Side-chain replacements in a nanobody against a putative quinol monooxygenase

The target is a putative quinol monooxygenase from Maridesulfovibrio sp., or possibly one domain of it. Every structure and binding effect described here is computed rather than measured.

Target sequence: MTARIKAKSGCVDELRARLEKSVGGCAGQEGLLIYYLHQDKDDPALFMVYGHFSSEASYRMHMDSELLRKTYDDIVGLVESLPEVKFWTMLEKTGV

Starting nanobody: EVQLVESGGGLVQAGGSLRLSCVASGITISNGVLAWYRQPPGNERDWVATIARTKTGYADSVKGRFTVSRDNAKNTLYLQMNSLEPEDTATYYCWDLEYVIWGQGTLVTVSS

Computed backbone of the complex, before any changes:
Amino acid sequence: MTARIKAKSGCVDELRARLEKSVGGCAGQEGLLIYYLHQDKDDPALFMVYGHFSSEASYRMHMDSELLRKTYDDIVGLVESLPEVKFWTMLEKTGV
Amino acid sequence: EVQLVESGGGLVQAGGSLRLSCVASGITISNGVLAWYRQPPGNERDWVATIARTKTGYADSVKGRFTVSRDNAKNTLYLQMNSLEPEDTATYYCWDLEYVIWGQGTLVTVSS
């Protein structure tokens, strides 16, 4: 799963703080294998979350969590668009 | 089966109003994160508005003119569009974040 999120003008620092807190709060969630927050190198208002879930059911359980519901309430006023979410099938990996 | 079905589009003169509906089936939307997008003729889809559990967000181009809302009893998402401009002409889609699913769209045409 990838999700791309862009902050409104003047909201970059607050959006970043909310996203960092949300990602940190996801530690230990069952079925959440990788959950990494990124900031674009050229556009500081653009963020990307890379998520690796054990199943689609794990993704839906993550999205239904109190933490995620609160996260979206906190950020909808800070963003220029809803996160662009896309599912991917992992074909190959190197590393861990 | 999860479905989103938009309705309420049509032809309206500039300065007019419309309310779009998006009826969900196969899921309950009362706590979901849902959004409206629009696709102007010959262009990409643009975000319009989002409703989360208790909060809403809007694109700058529609802020103050459009209102997103949800009726839990009818499992329906709404978009109230006021002070319509020709630039608002588009096919409007609703979208659900959890299921990553689109509706089929409803066409809004704003004449000058």
């Amino acid at each position: 799963m990838t999700a791309r999120i862009k902050a409104k003008s003047g909201c970059v620092d607050e959006l970043r703080a909310r996203l960092e807190k949300s990602v940190g709060g996801c530690a230990g969630q069952e079925g959440l294998l990788i959950y990494y927050l990124h900031q674009d190198k050229d556009d500081p208002a653009l963020f990307m979350v890379y998520g690796h879930f054990s199943s689609e059911a794990s993704y839906r359980m993550h999205m239904d969590s109190e933490l995620l519901r609160k996260t979206y309430d906190d950020i909808v006023g800070l963003v220029e668009s809803l996160p662009e979410v896309k599912f991917w099938t992992m074909l190959e990996k190197t590393g861990v | 089966e999860v479905q989103l079905v938009e309705s309420g589009g049509g032809l309206v003169q500039a300065g007019g109003s419309l309310r779009l509906s998006c009826v969900a089936s196969g899921i309950t939307i009362s706590n979901g994160v849902l959004a409206w997008y629009r696709q102007p003729p010959g262009n990409e889809r643009d975000w319009v508005a989002t409703i989360a559990r208790t909060k809403t967000g809007y694109a700058d181009s529609v802020k103050g003119r459009f209102t997103v809302s949800r009726d839990n009893a009818k499992n329906t998402l709404y978009l109230q569009m006021n002070s319509l401009e020709p630039e608002d002409t588009a096919t409007y889609y609703c979208w659900d974040l959890e299921y990553v699913i689109w509706g089929q769209g409803t066409l809004v045409t704003v004449s000058s």

Residues are numbered sequentially along each chain, without an antibody numbering scheme. In the starting model, the nanobody's CDR2 gathers around target Asp73, while its CDR3 lies against target Tyr59, Arg60, Met63 and Phe87. Side chains from all three CDRs meet Leu82 in a target loop, and the framework reaches target Lys8, Glu80 and Ser81. Each variant is compared with the parent sequence, meaning the best design up to that point.

Q: Could T56A give the binder a tighter hold on the target?

A: No, the predicted hold stays similar. Thr56 in CDR2 only grazes target Val76 and Gly77, and alanine still brushes Val76, so there seems little to lose. The parent sequence stays.

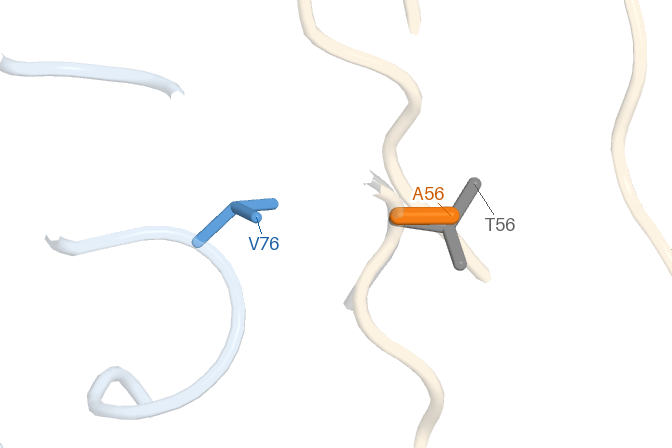
T56A beside target Val76, with the old side chain gray, the new one orange and target residues blue. The close-ups each come from a single predicted structure, whose polar contacts are dashed; only those that persist from model to model count as bonds in the text.

Q: Would the N31Q+T50D variant bind more weakly than the parent sequence, or more strongly?

A: Far more weakly, the prediction says, and it is dropped. In the parent, Asn31 in CDR1 makes a backbone hydrogen bond to target Arg69, and Thr50 in CDR2 rests against target Val76 and Leu82. The variant cannot be placed reliably. Burying a charge against those hydrophobic residues is a plausible cause, but neither replacement is tested alone.

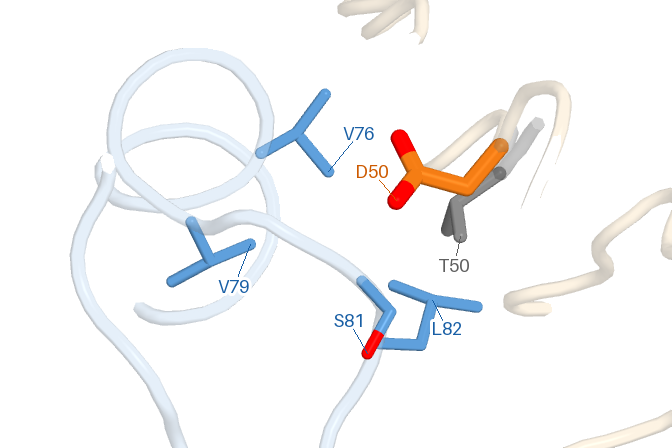
T50D with target Val76, Val79, Ser81 and Leu82.

Q: Could L97M cost the binder some of its grip?

A: No, the modelled grip stays about as before. Like leucine, methionine at this CDR3 position makes a backbone hydrogen bond to target Tyr59 and touches Met63 and Tyr72. It also reaches target Leu82 and Pro83, to no clear benefit, so Leu97 stays.

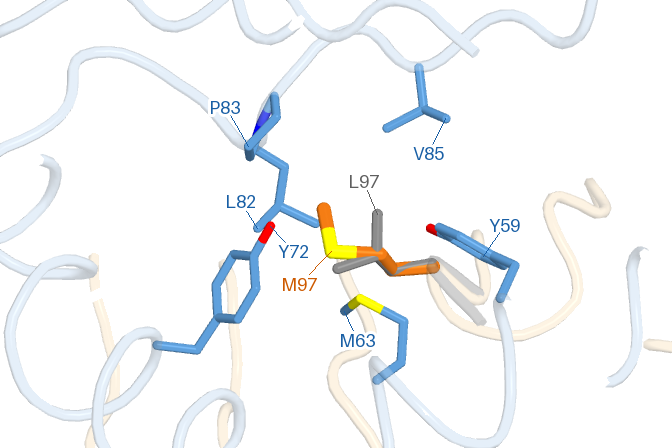
L97M among target Tyr59, Met63, Tyr72, Leu82 and Pro83.

Q: How does the A52N variant compare with the parent sequence in affinity?

A: It is predicted to fall far short. Ala52 in CDR2 sits against target Tyr72 and Asp73, and with asparagine no trustworthy binding arrangement emerges. The larger polar group may not fit there, and alanine is kept.

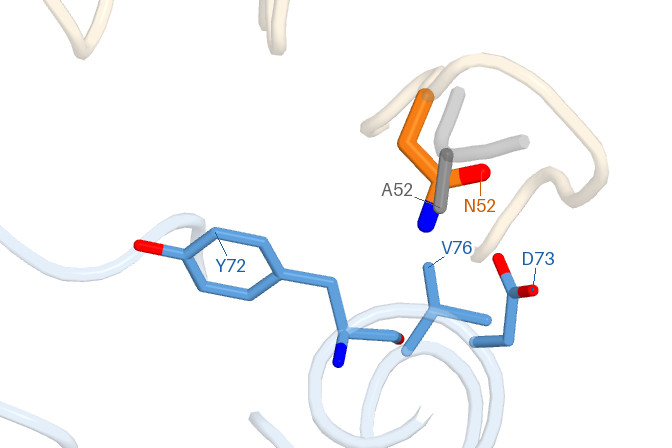
A52N near target Tyr72, Asp73 and Val76.

Q: How should the N31G+E98R variant rank against the parent sequence?

A: Above it in predicted binding, and it becomes the new parent. Glu98 in CDR3 lay against target Arg60, close to the like-charged Asp64. Arginine keeps the Arg60 contact and forms a salt bridge with Asp64, although it also nears target Arg69. Gly31 loses the backbone hydrogen bond to Arg69. Turning repulsion into attraction is an appealing explanation, but the gain belongs to the pair.

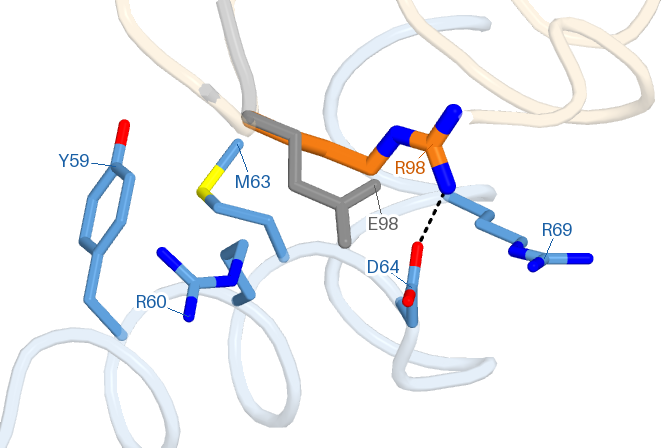
E98R with target Tyr59, Arg60, Met63, Asp64 and Arg69.

Q: If the parent sequence acquires Y99I, which way would binding move?

A: Downward, by prediction, so Tyr99 stays. This CDR3 tyrosine lies against target Arg60, whereas isoleucine leaves Arg60 and only skims target Phe87. An aromatic ring suits arginine's flat, charged end, which may explain the loss, though other contacts also shift.

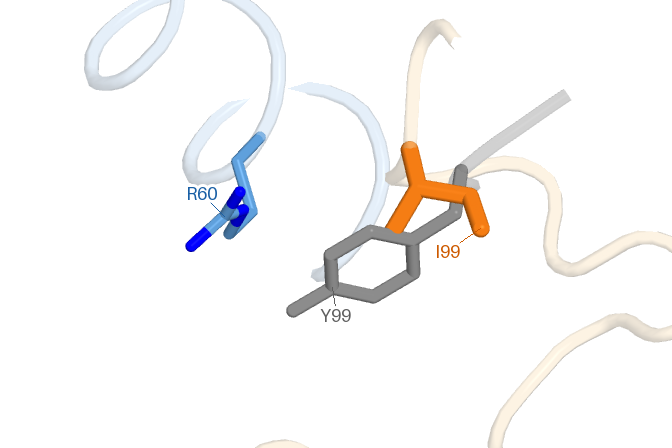
Y99I beside target Arg60.

Q: Could A52I tighten the binder's hold?

A: No, a looser hold is predicted, and the variant is set aside. Isoleucine adds target Arg69 and Val76 to alanine's contacts, but binder Val33 and Ala35 lose target Leu82, and Tyr58 loses its bond to target Lys8. As with asparagine, extra bulk may disturb how the nanobody sits.

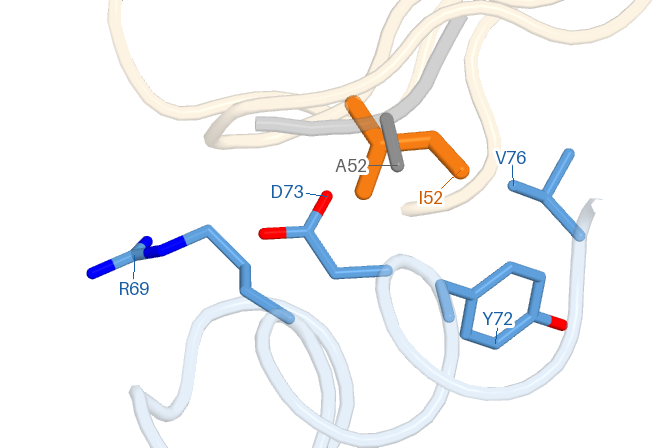
A52I among target Arg69, Tyr72, Asp73 and Val76.

Q: Would the Y99R variant bind more weakly or more strongly than its parent?

A: More weakly, according to the model, so it is not kept. Arginine still touches target Arg60 but puts two positive charges together, and binder Val100 loses target Tyr59. Since uncharged isoleucine also does worse, losing the ring probably matters as well as any repulsion.

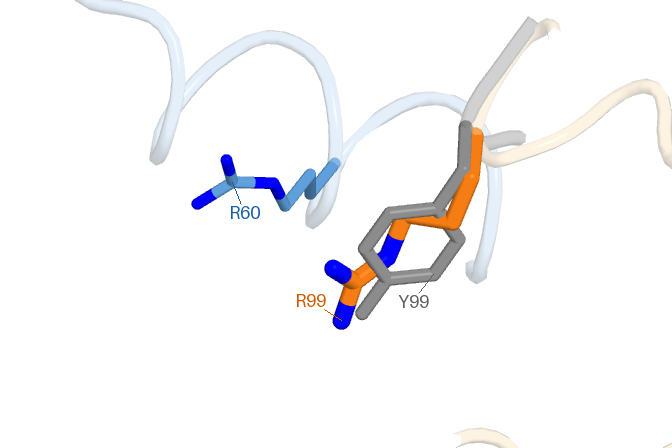
Y99R beside target Arg60.

Q: Could Y58I cost the binder some grip?

A: No, the computed grip is about the same. This CDR2 residue bonds to target Lys8 through the backbone, which isoleucine does too, so the ring seems dispensable. The parent is unchanged.

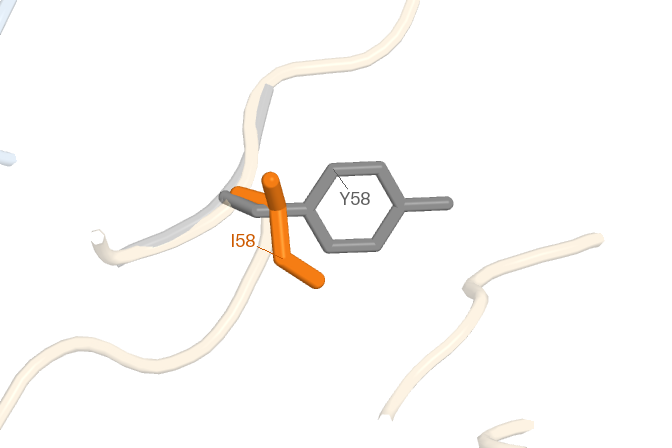
Y58I, with no target residue close enough to be drawn.

Q: How does the T56R variant compare with its parent in affinity?

A: It matches the parent closely in the prediction. Arginine, like threonine and alanine, merely brushes target Val76, suggesting that this position lies at the margin of the interface. Thr56 stays.

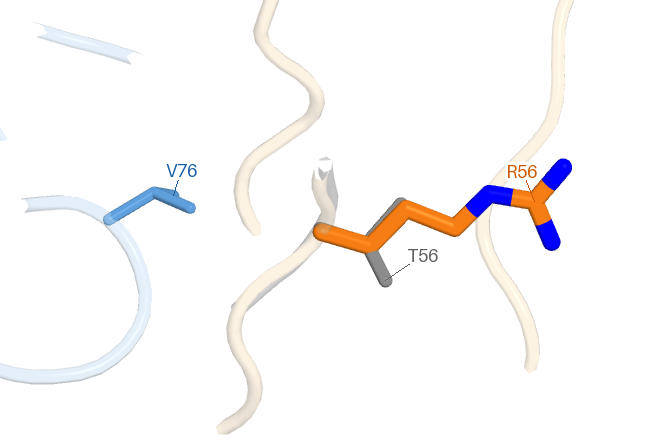
T56R beside target Val76.

Q: Where should the V100R variant rank against the parent sequence?

A: Above it in predicted binding, making it the new parent. Valine at this CDR3 position touches target Tyr59, Val85 and Phe87, and arginine keeps the two aromatics. Meanwhile, target Leu82 trades binder Val33, Ala35 and Trp95 for Tyr37, Trp47 and Leu97. No new salt bridge appears, so the gain may come from arginine lying against the rings or from this resettling.

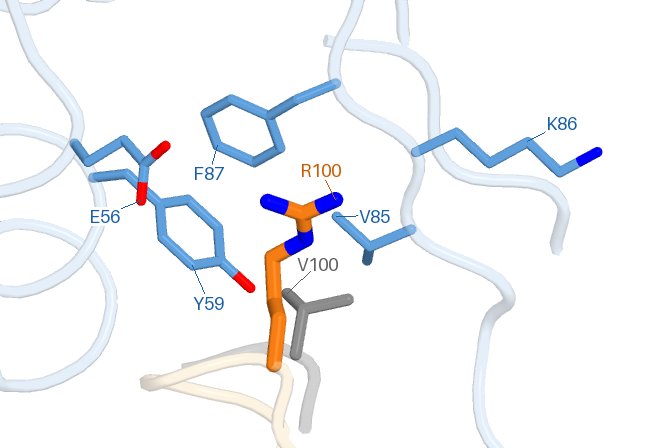
V100R with target Glu56, Tyr59, Val85, Lys86 and Phe87.

Q: If the parent acquires V33A, which way would binding move?

A: Downward in the model, so Val33 stays. This CDR1 valine rests against target Tyr72, while alanine loses that contact and only grazes target Leu82. Binder Tyr37 and Trp47 also leave Leu82. Valine probably fills space that a methyl group cannot.

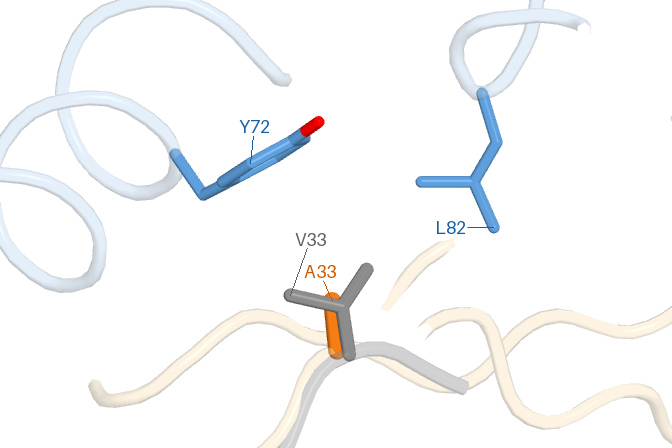
V33A near target Tyr72 and Leu82.

Q: Could S30Y+T50P give the binder a tighter hold?

A: No, the predicted hold is much looser, and both are discarded. Position 30 in CDR1 hardly reaches target Arg69 with either side chain. Pro50 keeps target Leu82 but loses Val76, and binder Asp60 loses its salt bridge to target Lys8. Proline may distort the CDR2 backbone, though its share of the loss is not isolated.

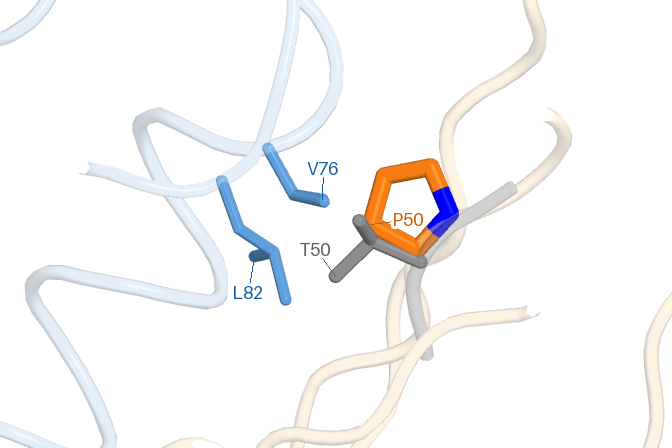
T50P beside target Val76 and Leu82.

Q: Would the L97F variant bind more weakly or more strongly than its parent?

A: More weakly, by prediction, so Leu97 remains. Phenylalanine keeps leucine's hydrophobic partners and adds target Pro83, but loses the backbone hydrogen bond to target Tyr59. Methionine kept that bond and was tolerated, suggesting that a rigid ring displaces the loop where a flexible chain fits.

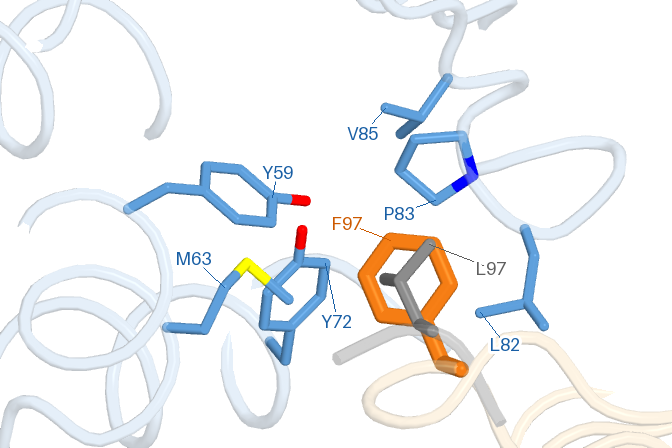
L97F among target Tyr59, Met63, Tyr72, Leu82, Pro83 and Val85.

Q: Could R53T+R98S cost the binder some grip?

A: Yes, the modelled grip loosens, and the parent stays. Arg53 in CDR2 forms salt bridges with target Glu66 and Asp73, while threonine retains only the backbone bond to Asp73. Ser98 offers target Asp64 a hydrogen bond in place of a salt bridge. Lost charge pairing at either site could be responsible.

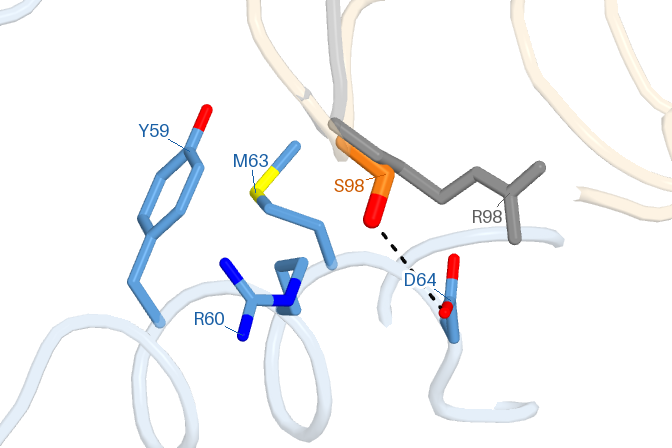
R98S with target Tyr59, Arg60, Met63 and Asp64.

Q: How does the V33L+A52S variant compare with its parent in affinity?

A: It is expected to fall far short and is not kept. Leu33 touches target Leu82 as well as Tyr72, and Ser52 gains a hydrogen bond to target Asp73, but binder Lys55 loses its backbone bond to that aspartate. Crowding would fit the earlier results at position 52, although leucine may contribute.

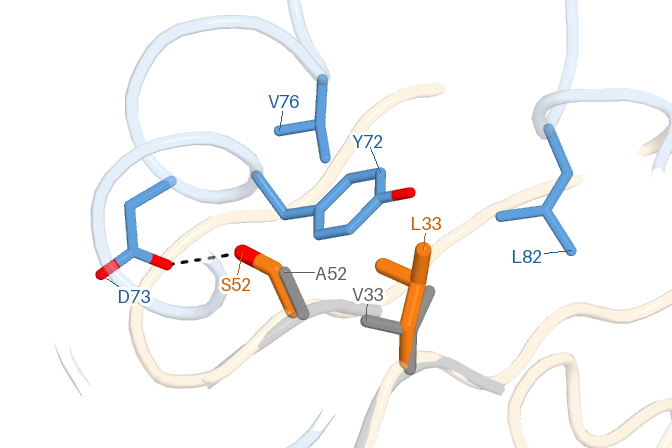
V33L+A52S with target Tyr72, Asp73, Val76 and Leu82.

Q: How should the R98L variant rank against the parent sequence?

A: Below it in computed binding, so Arg98 stays. Leucine still touches target Arg60 but cannot pair with Asp64. Because this replacement comes alone, it supports the idea that the salt bridge helps, beyond simply removing the original glutamate's repulsion.

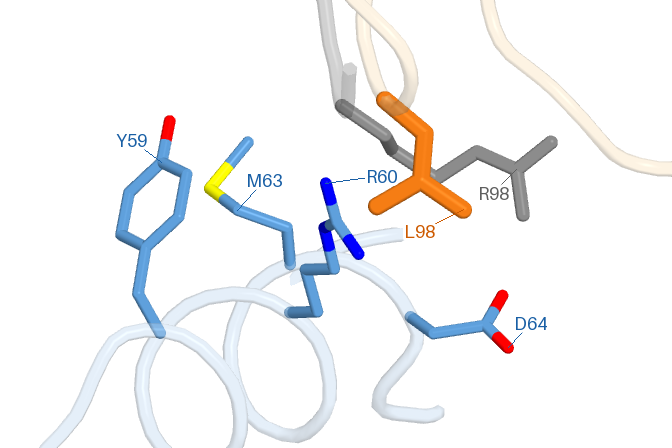
R98L with target Tyr59, Arg60, Met63 and Asp64.

Q: If the parent acquires R53W+Y99K, which way would binding move?

A: Sharply downward, the prediction says, and the pair is dropped. Trp53 still meets target Arg69 and keeps the backbone bond to Asp73, but both salt bridges vanish. Lys99 leaves target Arg60 and finds no lasting partner, and binder Leu97 loses its bond to target Tyr59. Either replacement could drive the decline.

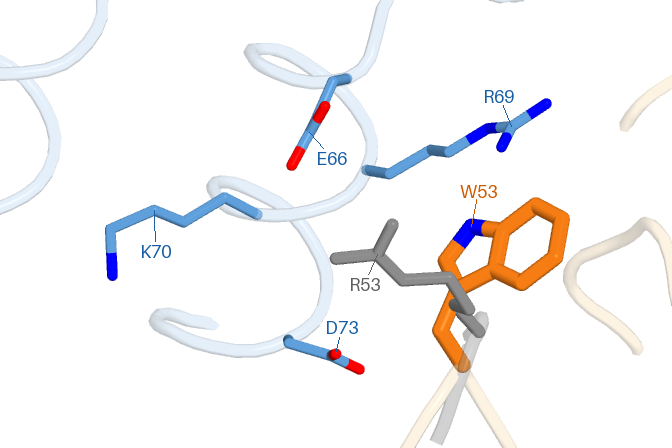
R53W near target Glu66, Arg69, Lys70 and Asp73.

The best design overall carries N31G+E98R+V100R. It is predicted to bind far better than the starting nanobody, and its interface is modelled with confidence.

Final nanobody: EVQLVESGGGLVQAGGSLRLSCVASGITISGGVLAWYRQPPGNERDWVATIARTKTGYADSVKGRFTVSRDNAKNTLYLQMNSLEPEDTATYYCWDLRYRIWGQGTLVTVSS

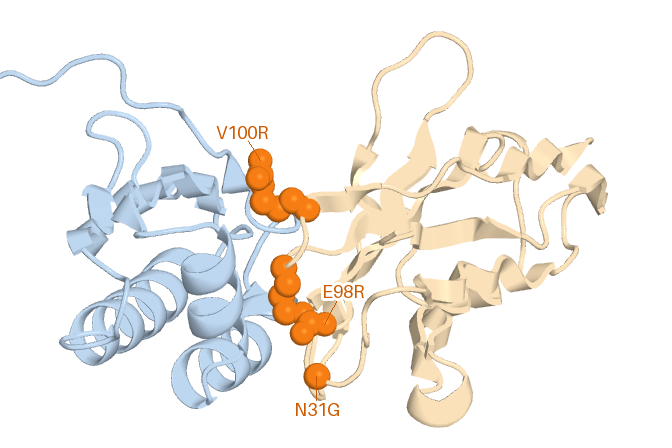
The final complex, with the target pale blue, the binder pale orange and side chains that differ from the start as orange spheres.

In CDR3, the predictions favor arginine at 98 facing target Asp64, tyrosine at 99 against target Arg60, and arginine at 100 beside target Tyr59 and Phe87. Position 97 suits leucine or methionine, which reach the hydrophobic patch around target Met63, Tyr72 and Leu82 while preserving the backbone bond to Tyr59.

Elsewhere, they favor valine at 33 and a small alanine at 52, both against target Tyr72. Binder residues 53 to 55 hold target Asp73 through backbone bonds, and framework Tyr37 and Trp47 meet target Leu82. Keeping Thr50 and Arg53 looks prudent, though each is replaced only in pairs. Positions 56 and 58 tolerate the replacements tried.

The predictions argue against enlarging position 52, shrinking 33, placing a ring at 97, and removing the ring at 99 or the positive charge at 98. Extra contacts alone are a poor guide on this surface, where a larger side chain can add some while disturbing others.